# Two helices against an EthD-family surface: a case study in recognition

## The target and its site

The target was a bacterial reductase of the EthD family, and the sequence shown may be a single domain of a larger protein. The structures and the outcomes below were all computed, none was measured, and every statement about binding is therefore a prediction.

Target sequence: MIRLSVLYPATEGARFDKDYYMANHIPLCREKLGDALRGVSVAFGVSGAAPGSPAPYVCIAHLDFDSVESFQQAFMGAAPALGADLKNYSDIQAVVQVSEVA

The site combined three kinds of surface. Target helices supplied a largely nonpolar patch, with V68, F71, F75, M76, A79, P80 and L82 among its members, and E69, Q72 and K87 as polar neighbours. Target strands added V6 and V96 to V98, and a loop from D91 to A94 formed a more polar margin.

The binder was a minibinder of 72 residues that met this site with two helices. Helix 2 carried most of the contact. F49, I53, F54, I56, M57 and L60 lay against the nonpolar patch and the strands, while E42, S46, Q52 and S61 made polar contacts around them. Helix 1 contributed R12 against M76 and M20 against P80.

Starting binder sequence: DELRRFLRQYRRILRAYEEMKEDYLRRRRRRFFEEDEEEEEEDAASFSFGRQIFRIMMRLSLRRLRRFLRRR

In silico complex, binder last:
Amino acid sequence: MIRLSVLYPATEGARFDKDYYMANHIPLCREKLGDALRGVSVAFGVSGAAPGSPAPYVCIAHLDFDSVESFQQAFMGAAPALGADLKNYSDIQAVVQVSEVA
Amino acid sequence: DELRRFLRQYRRILRAYEEMKEDYLRRRRRRFFEEDEEEEEEDAASFSFGRQIFRIMMRLSLRRLRRFLRRR
């Protein structure tokens, strides 16, 4: 299983519209990625590890795919549309990583 | 035959990336006299996401090619 992780760093003054993200962006992901998208998880930051510290990321999303090929085929068409929607909920430059789920 | 399949897939990924990039640059040129720092920053974030995705896809394809060539 292949996992795309999208991490939105918590920076001072950064905008992240959680309501739009859950109500609009996540459904758009399901629509554009279709059956290739096996799982979606979204977590909003609460805290960092140090006492009183803020979470390093305001949001962490995981999108799961069966294989590298499935990921590539689905995102080839979807990446522009999903990227274009980002401005509607955030100005954060996300950190993106692909991982193999153990 | 495997090499040809790889090259076709790689070229499709590259073409899709170039189309996204051209669209971004066209929008950026259109805004030339409309100085909106917030819109420019948001467009840059959107493009950065797409660029990272395509770069990862291309790197994954090259990793598979390198493994194929070394096993021969």
């Amino acid at each position: 299983m292949i996992r795309l992780s999208v991490l939105y760093p918590a920076t001072e003054g950064a905008r992240f519209d959680k309501d739009y993200y859950m109500a609009n962006h996540i459904p758009l992901c399901r629509e554009k990625l279709g059956d290739a998208l096996r799982g979606v998880s979204v977590a909003f930051g609460v805290s960092g590890a140090a006492p009183g510290s803020p979470a390093p990321y305001v949001c962490i999303a995981h999108l799961d795919f069966d294989s590298v090929e499935s990921f590539q085929q689905a995102f080839m068409g979807a990446a522009p549309a999903l990227g274009a929607d980002l401005k509607n909920y955030s100005d954060i430059q996300a950190v993106v990583q692909v991982s193999e789920v153990a | 035959d495997e090499l040809r399949r790889f090259l076709r897939q790689y070229r499709r990924i590259l073409r899709a990336y170039e189309e996204m990039k051209e669209d971004y640059l066209r929008r950026r040129r259109r805004r030339f006299f409309e100085e909106d720092e917030e819109e420019e920053e948001e467009d840059a974030a959107s493009f950065s996401f797409g660029r990272q995705i395509f770069r990862i896809m291309m790197r994954l394809s090259l990793r598979r090619l390198r493994r194929f060539l070394r096993r021969r």

Each variant below was built on the best design up to that point, called the parent sequence. An edit joined the parent only where the text says so.

## The two ends of the helix 2 contact

The first variant changed L to K at position 60 of the binder. When this edit was introduced, predicted binding to the target declined severely, and the parent sequence stayed as it was. L60 had rested against V68 and F71 of the target, both nonpolar. With K60 the model gave no dependable placement, so there were no new contacts to compare. The likely reason is that a charged side chain was a poor substitute for an oily one beside valine and phenylalanine.

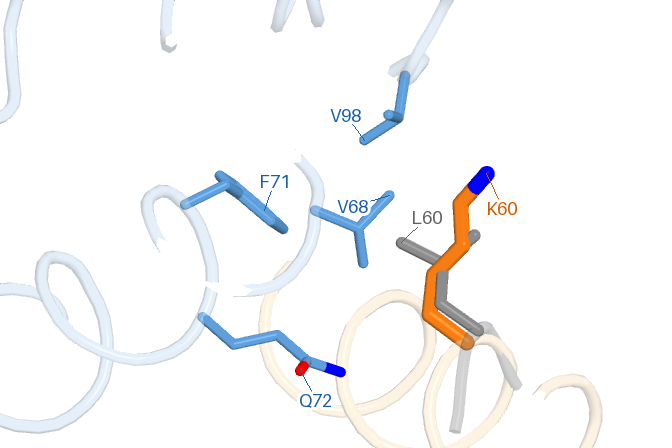
L60K on the binder, with the old side chain in gray, the new one in orange and target residues V68, F71, Q72 and V98 in blue. Throughout, dashed lines are the polar contacts of just the one model drawn; the description keeps to bonds found in a majority of the models.

The second variant changed A to R at position 45, near the target's polar loop. Carrying this edit, the binder was probably a stronger one than the parent, and R45 was carried forward. A45 had touched Q93 of the target, whereas R45 lay against D91. Binder residues I13 and A16 also gained contact with M76, and I13 with Q72, although E42 lost its salt bridge with the target's R15 and F54 its contact with P80. Opposite charges on R45 and D91 plausibly account for part of the gain.

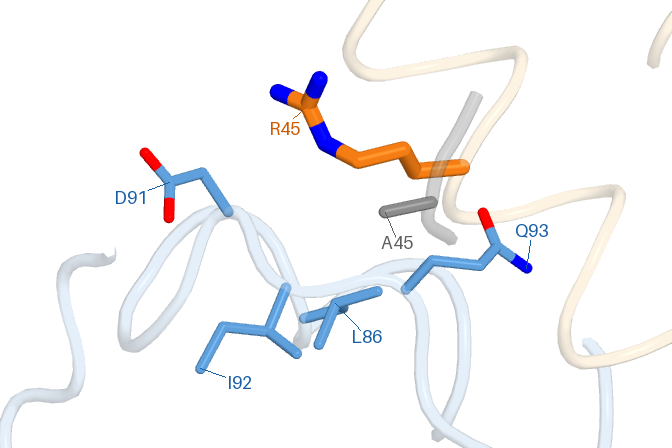
A45R on the binder, near target residues L86, D91, I92 and Q93.

## The nonpolar face of helix 2

The next variant changed F to H at position 49. The thing to know about this edit is that it was predicted to weaken the interaction with the target, and it was not kept. F49 had filled a space lined by V6, L82, G83 and V96 of the target. H49 gave up all of these and leaned on L86 instead, while I53 lost its contacts with L4 and A79. Histidine is smaller and more polar than phenylalanine, which probably made it a weaker partner for this nonpolar surface.

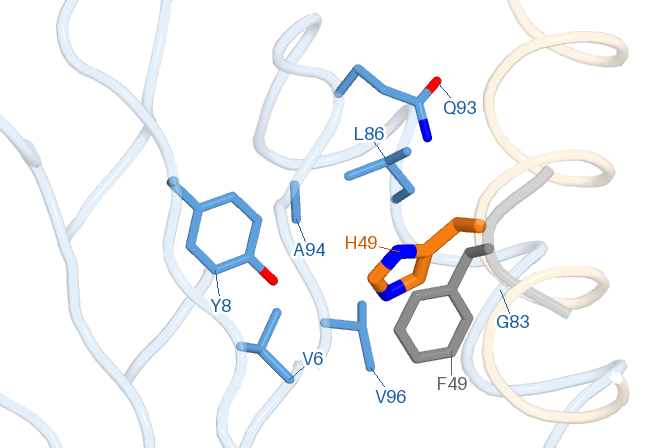
F49H on the binder, among target residues V6, Y8, G83, L86, Q93, A94 and V96.

Two neighbours were then changed together, I to L at position 56 and M to Y at position 57. The predicted affinity of this pair trailed that of the parent by a wide margin, and neither edit was kept. I56 had lain against V96 and V98 of the target. M57 had sat among F71, Q72, F75 and M76, with its own backbone hydrogen bonded to Q72. The modelled complex was too uncertain to supply contacts for the new residues. The polar hydroxyl of tyrosine may have suited the pocket around F71 and F75 badly, but the pair does not show which edit did the harm.

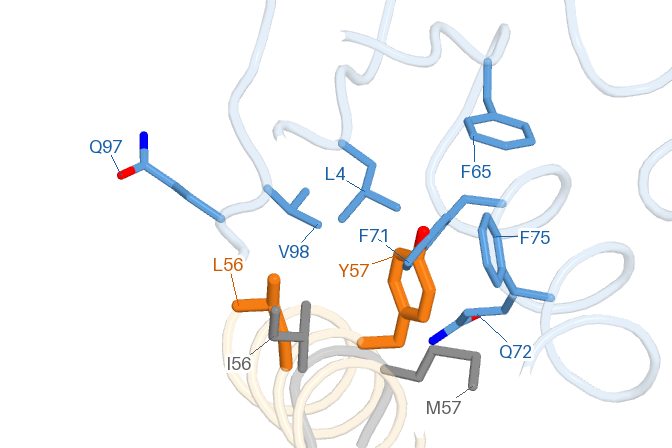
I56L and M57Y on the binder, laid onto the earlier design's pose beside target residues L4, F65, F71, Q72, F75, Q97 and V98.

Another pair followed, F to Y at position 49 and F to S at position 54. When both were introduced into the parent sequence, predicted binding fell drastically, and both were set aside. F49 still had its contacts with V6, L82, G83 and V96 of the target, and F54 covered M76. Again the model settled on no reliable arrangement, leaving the new contacts unknown. Both edits brought a hydroxyl to a nonpolar surface, and serine also removed most of the bulk at position 54. Either change, or the two together, could lie behind the loss.

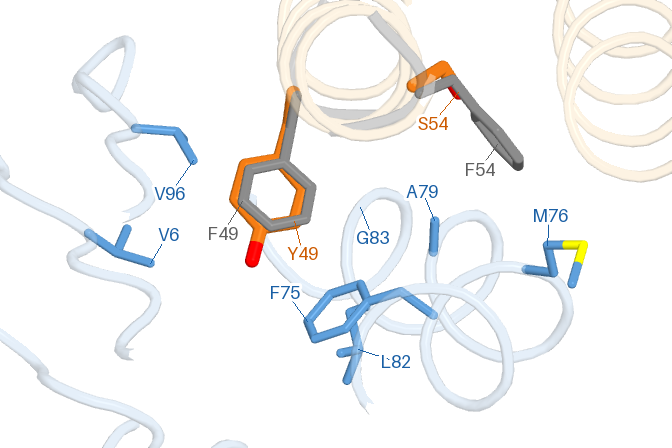
F49Y and F54S on the binder, beside target residues V6, F75, M76, A79, L82, G83 and V96.

## The polar start of helix 2

The following variant changed S to D at position 46. Carrying this edit, the binder was probably weaker than the parent, which remained unchanged. The side chain of S46 had hydrogen bonded to the backbone of G83 and A84 in the target. D46 still touched both residues and formed a salt bridge with K87, but those hydrogen bonds were gone. F49 also gained contact with F75. A visible salt bridge was thus no guarantee of a better prediction; perhaps a full negative charge was costlier to place here than a small neutral group.

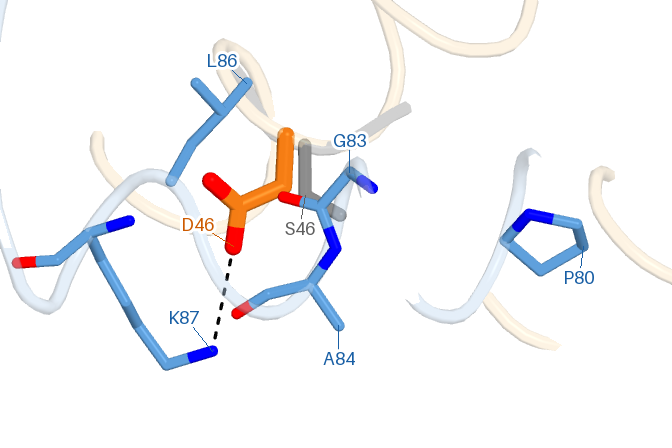
S46D on the binder, near target residues P80, G83, A84, L86 and K87.

Next came R to Q at position 45 together with I to M at position 56. The thing to know about this pair is that it was expected to weaken the interaction with the target, so R45 and I56 both stayed. Q45 kept contact with D91, added L86, and hydrogen bonded through its side chain to the backbone of S90 and I92. M56 held V96 and V98 and reached Q97 as well. F49 exchanged V6 for L86. The contacts alone do not explain the decline. Loss of the positive charge facing D91 is one possibility, though the edit at position 56 was not tested separately.

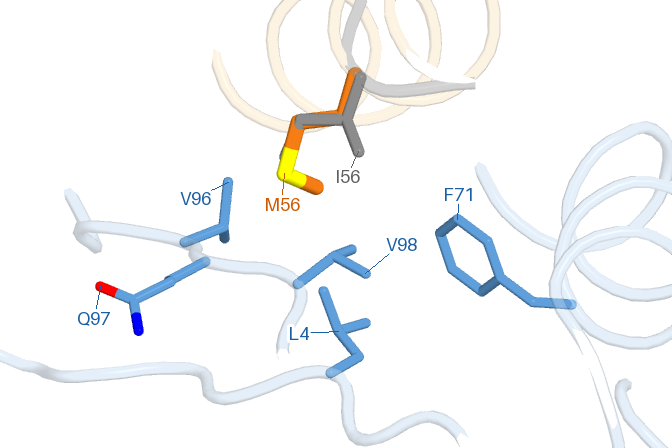
I56M on the binder, near target residues L4, F71, V96, Q97 and V98.

## Helix 1 beside E69 and Q72

Attention then passed to helix 1, with Q to L at position 9. The predicted affinity of this variant exceeded that of the parent, and L9 was carried forward. Q9 had made only marginal contact with Q72 and Q73 of the target. L9 settled against E69 and Q72, and the binder's R5 formed a salt bridge with E69. A nonpolar side chain probably made fuller use of this edge than glutamine did, and the new ion pair may have helped.

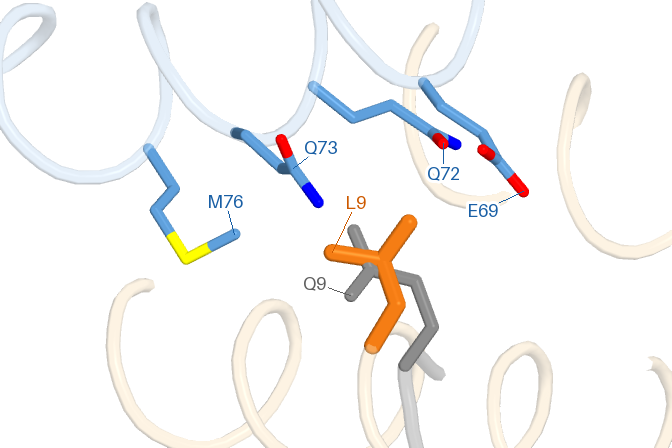
Q9L on the binder, near target residues E69, Q72, Q73 and M76.

## Helix 2 from E42 to M57

Back on helix 2, F was changed to W at position 49 and M to L at position 57. When the two were introduced together, predicted binding held about steady, and the parent sequence was retained. W49 kept L82 and G83 of the target and took up F75 and A79, but gave up V6 and V96. L57 preserved every contact of M57, including the hydrogen bond from its backbone to Q72. Nearby, F54 gained A79, while S46 lost its packing on G83 and I53 its contact with V96. Both new side chains were still large and nonpolar, which fits the small effect.

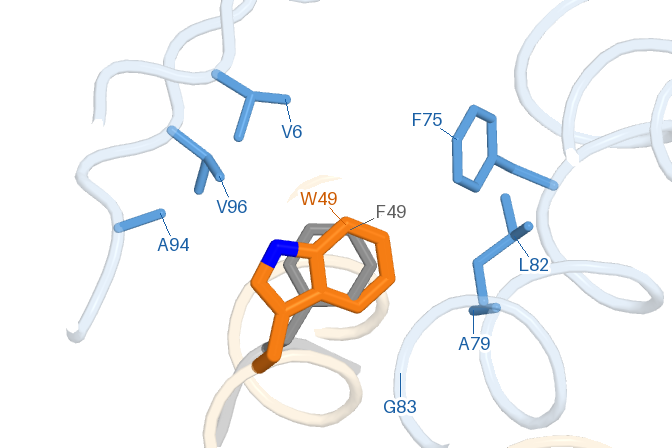
F49W on the binder, among target residues V6, F75, A79, L82, G83, A94 and V96.

A further pair changed E to Y at position 42 and Q to E at position 52. Carrying both, the binder was probably little different from the parent, and neither edit was adopted. E42 had lain against K87 of the target; Y42 kept that contact and added D91. The side chain of Q52 had hydrogen bonded to the backbone of A94 and rested on V96, whereas E52 made only fleeting contact with V96. F49 lost V6, and I53 lost A79. A gain at position 42 may have offset a loss at position 52, but the pair cannot confirm it.

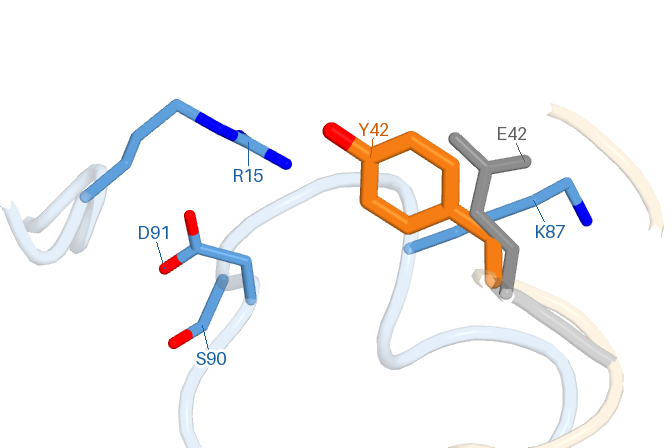
E42Y on the binder, near target residues R15, K87, S90 and D91.

## Helix 1 across Q72 and M76

The next variant paired I to W at position 13 with L to V at position 60. The thing to know about this pair is that it was predicted to weaken the interaction with the target greatly, and it was rejected. W13 kept I13's contacts with Q72 and M76 and added F75. V60 held V68 but lost F71. Elsewhere, I53 gained F71 and F54 gained F75 and A79, while the salt bridge between R5 and E69 disappeared, M20 left P80 and F49 left L82. Tryptophan's bulk may have disturbed the surrounding fit, although the shorter valine could also have contributed.

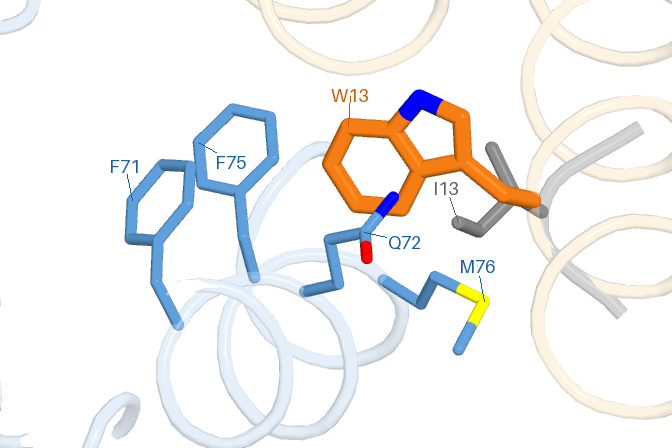
I13W on the binder, near target residues F71, Q72, F75 and M76.

Position 9 was then revisited, with L to F. The predicted affinity of this variant roughly equalled that of the parent, and L9 stayed. F9 kept Q72, lost E69, and took on Q73 and M76. The salt bridge between R5 and E69 was lost as well. The broader nonpolar contact may have compensated for the missing ion pair.

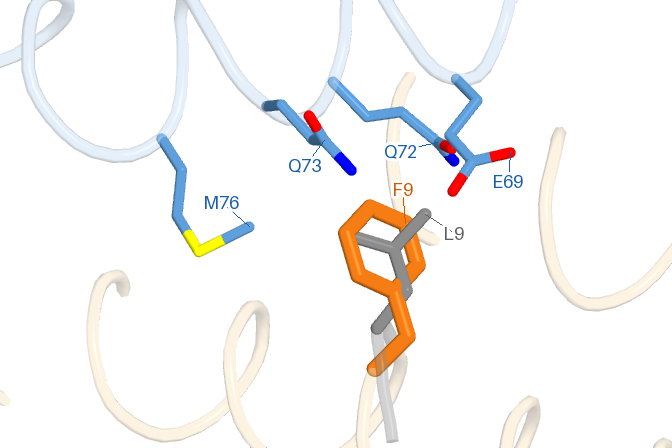
L9F on the binder, near target residues E69, Q72, Q73 and M76.

Two conservative-looking contacts were altered next, by R to V at position 12 and S to T at position 61. When the pair was introduced into the parent, predicted binding declined, and neither edit was kept. V12 still lay against M76 of the target, and T61 still hydrogen bonded to Q72. Q52 even gained a hydrogen bond to the backbone of V96, and F54 gained A79. Nothing in these contacts explains the decline, and the two edits were not separated.

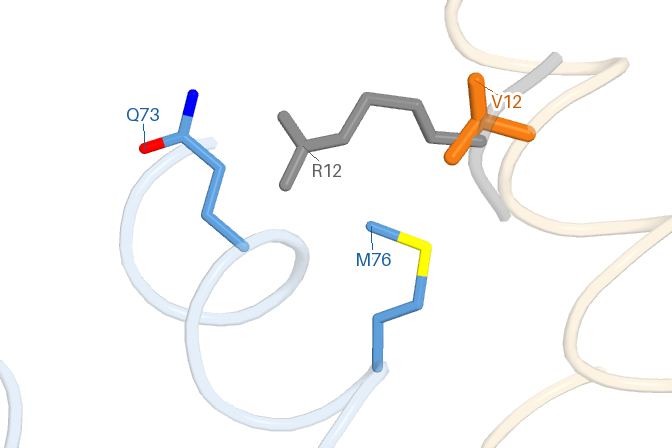
R12V on the binder, near target residues Q73 and M76.

## Q93, the F71 pocket and G83

Another pair combined S to N at position 48 with I to V at position 53. Carrying both, the binder was probably stronger than the parent, and N48 and V53 were carried forward. S48 had hydrogen bonded to Q93 of the target; N48 packed against that residue instead. I53 had reached L4, F75, A79 and V96, while the smaller V53 lay against F71 and F75. Q52 gained a hydrogen bond to the backbone of V96, and I56 gained contact with Q97. The smaller valine may have eased the fit of its neighbours, but the credit cannot be divided between the two edits.

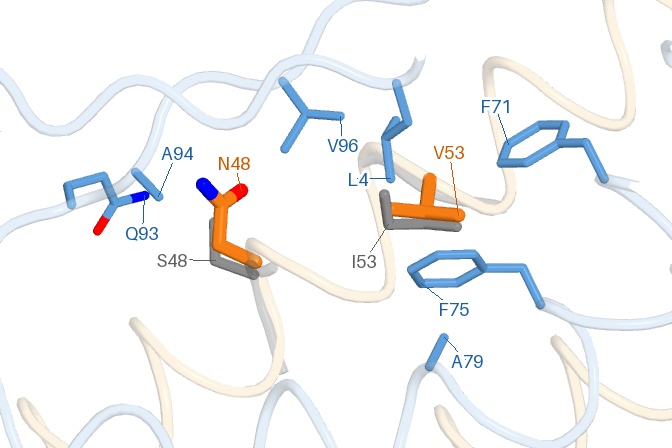
S48N and I53V on the binder, among target residues L4, F71, F75, A79, Q93, A94 and V96.

Position 46 came up again, now with S to G. The thing to know about this edit is that it was predicted to leave the interaction with the target much as it was, and S46 was retained. The serine side chain had hydrogen bonded to the backbone of G83 and packed on that residue. G46, with no side chain to offer, scarcely met it, while V53 gained V96. The serine contact was apparently worth little on balance.

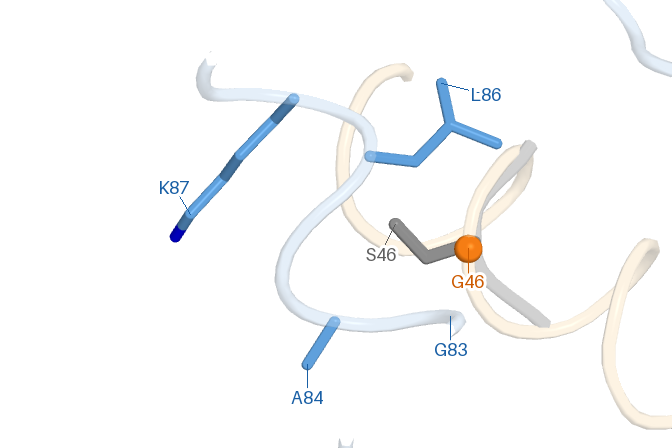
S46G on the binder, near target residues G83, A84, L86 and K87.

The same position was changed from S to Q, together with S to L at position 61. The predicted affinity of this pair trailed that of the parent, and both serines remained. Q46 packed on G83 and A84 but lost the hydrogen bond to the G83 backbone. L61 gave up its hydrogen bond to Q72 and hardly touched it. L9 also lost E69, M20 lost P80 and V53 lost F71. Replacing a polar group with a nonpolar one opposite Q72 may have contributed, though the glutamine could have too.

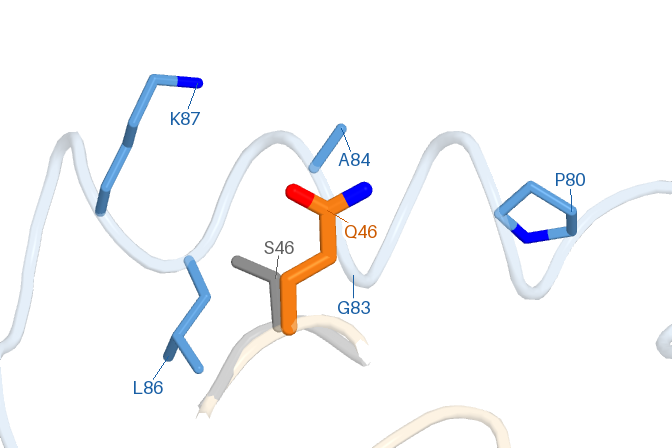
S46Q on the binder, near target residues P80, G83, A84, L86 and K87.

## The resulting complex

The best design overall was the parent sequence carrying A45R, Q9L, S48N and I53V. It was predicted to bind far better than the starting design, and its interface was modelled with confidence.

Best binder sequence: DELRRFLRLYRRILRAYEEMKEDYLRRRRRRFFEEDEEEEEEDARSFNFGRQVFRIMMRLSLRRLRRFLRRR

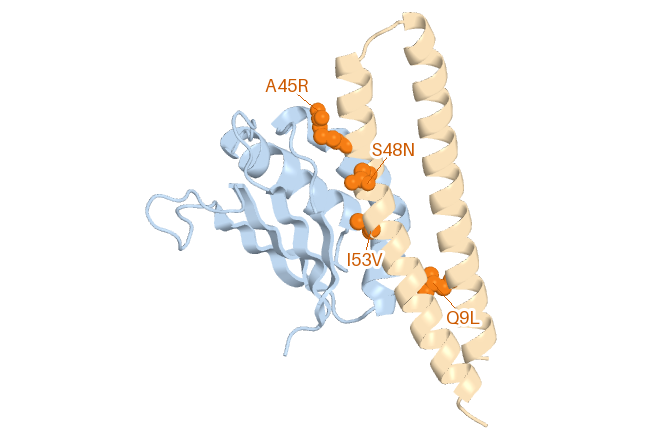
The whole complex, with the target in pale blue, the binder in pale orange and the side chains that differ from the start as orange spheres.

## What this target wants from a binder

The predictions favor a nonpolar ridge on helix 2, set against the target's F71, F75, M76, L82 and V96. At position 49 a large, nonpolar aromatic is the safest choice: histidine alone was unfavorable, tyrosine appeared in a failing pair, and tryptophan was tolerated beside M57L. Position 60 needs a nonpolar side chain, since lysine was very costly there; whether valine suffices is unresolved. At position 57, methionine served well and leucine was tolerated in a pair, while tyrosine is doubtful. Valine at 53 and isoleucine at 56 belong to the best design, but neither was tested alone. F54 is best left aromatic, on the thinner evidence of one paired edit.

Around that ridge, charge and size matter. Arginine at 45 suits the neighbourhood of D91. Position 46 favors something small and neutral, as serine and glycine were predicted to perform alike, aspartate did worse, and glutamine did worse in a pair. Serine at 61 is a sensible default opposite Q72, and asparagine at 48 accompanied a gain near Q93. Position 42 seems permissive, and so may position 52 be, with the caution that they were changed together.

On helix 1, a nonpolar residue at 9 is favored near Q72, with leucine and phenylalanine about equal. Isoleucine at 13 and arginine at 12 are prudent to keep, though their replacements were tried only in pairs. Above all, the predictions warn against putting charge into the nonpolar patch, and against judging an edit by a single new salt bridge or hydrogen bond.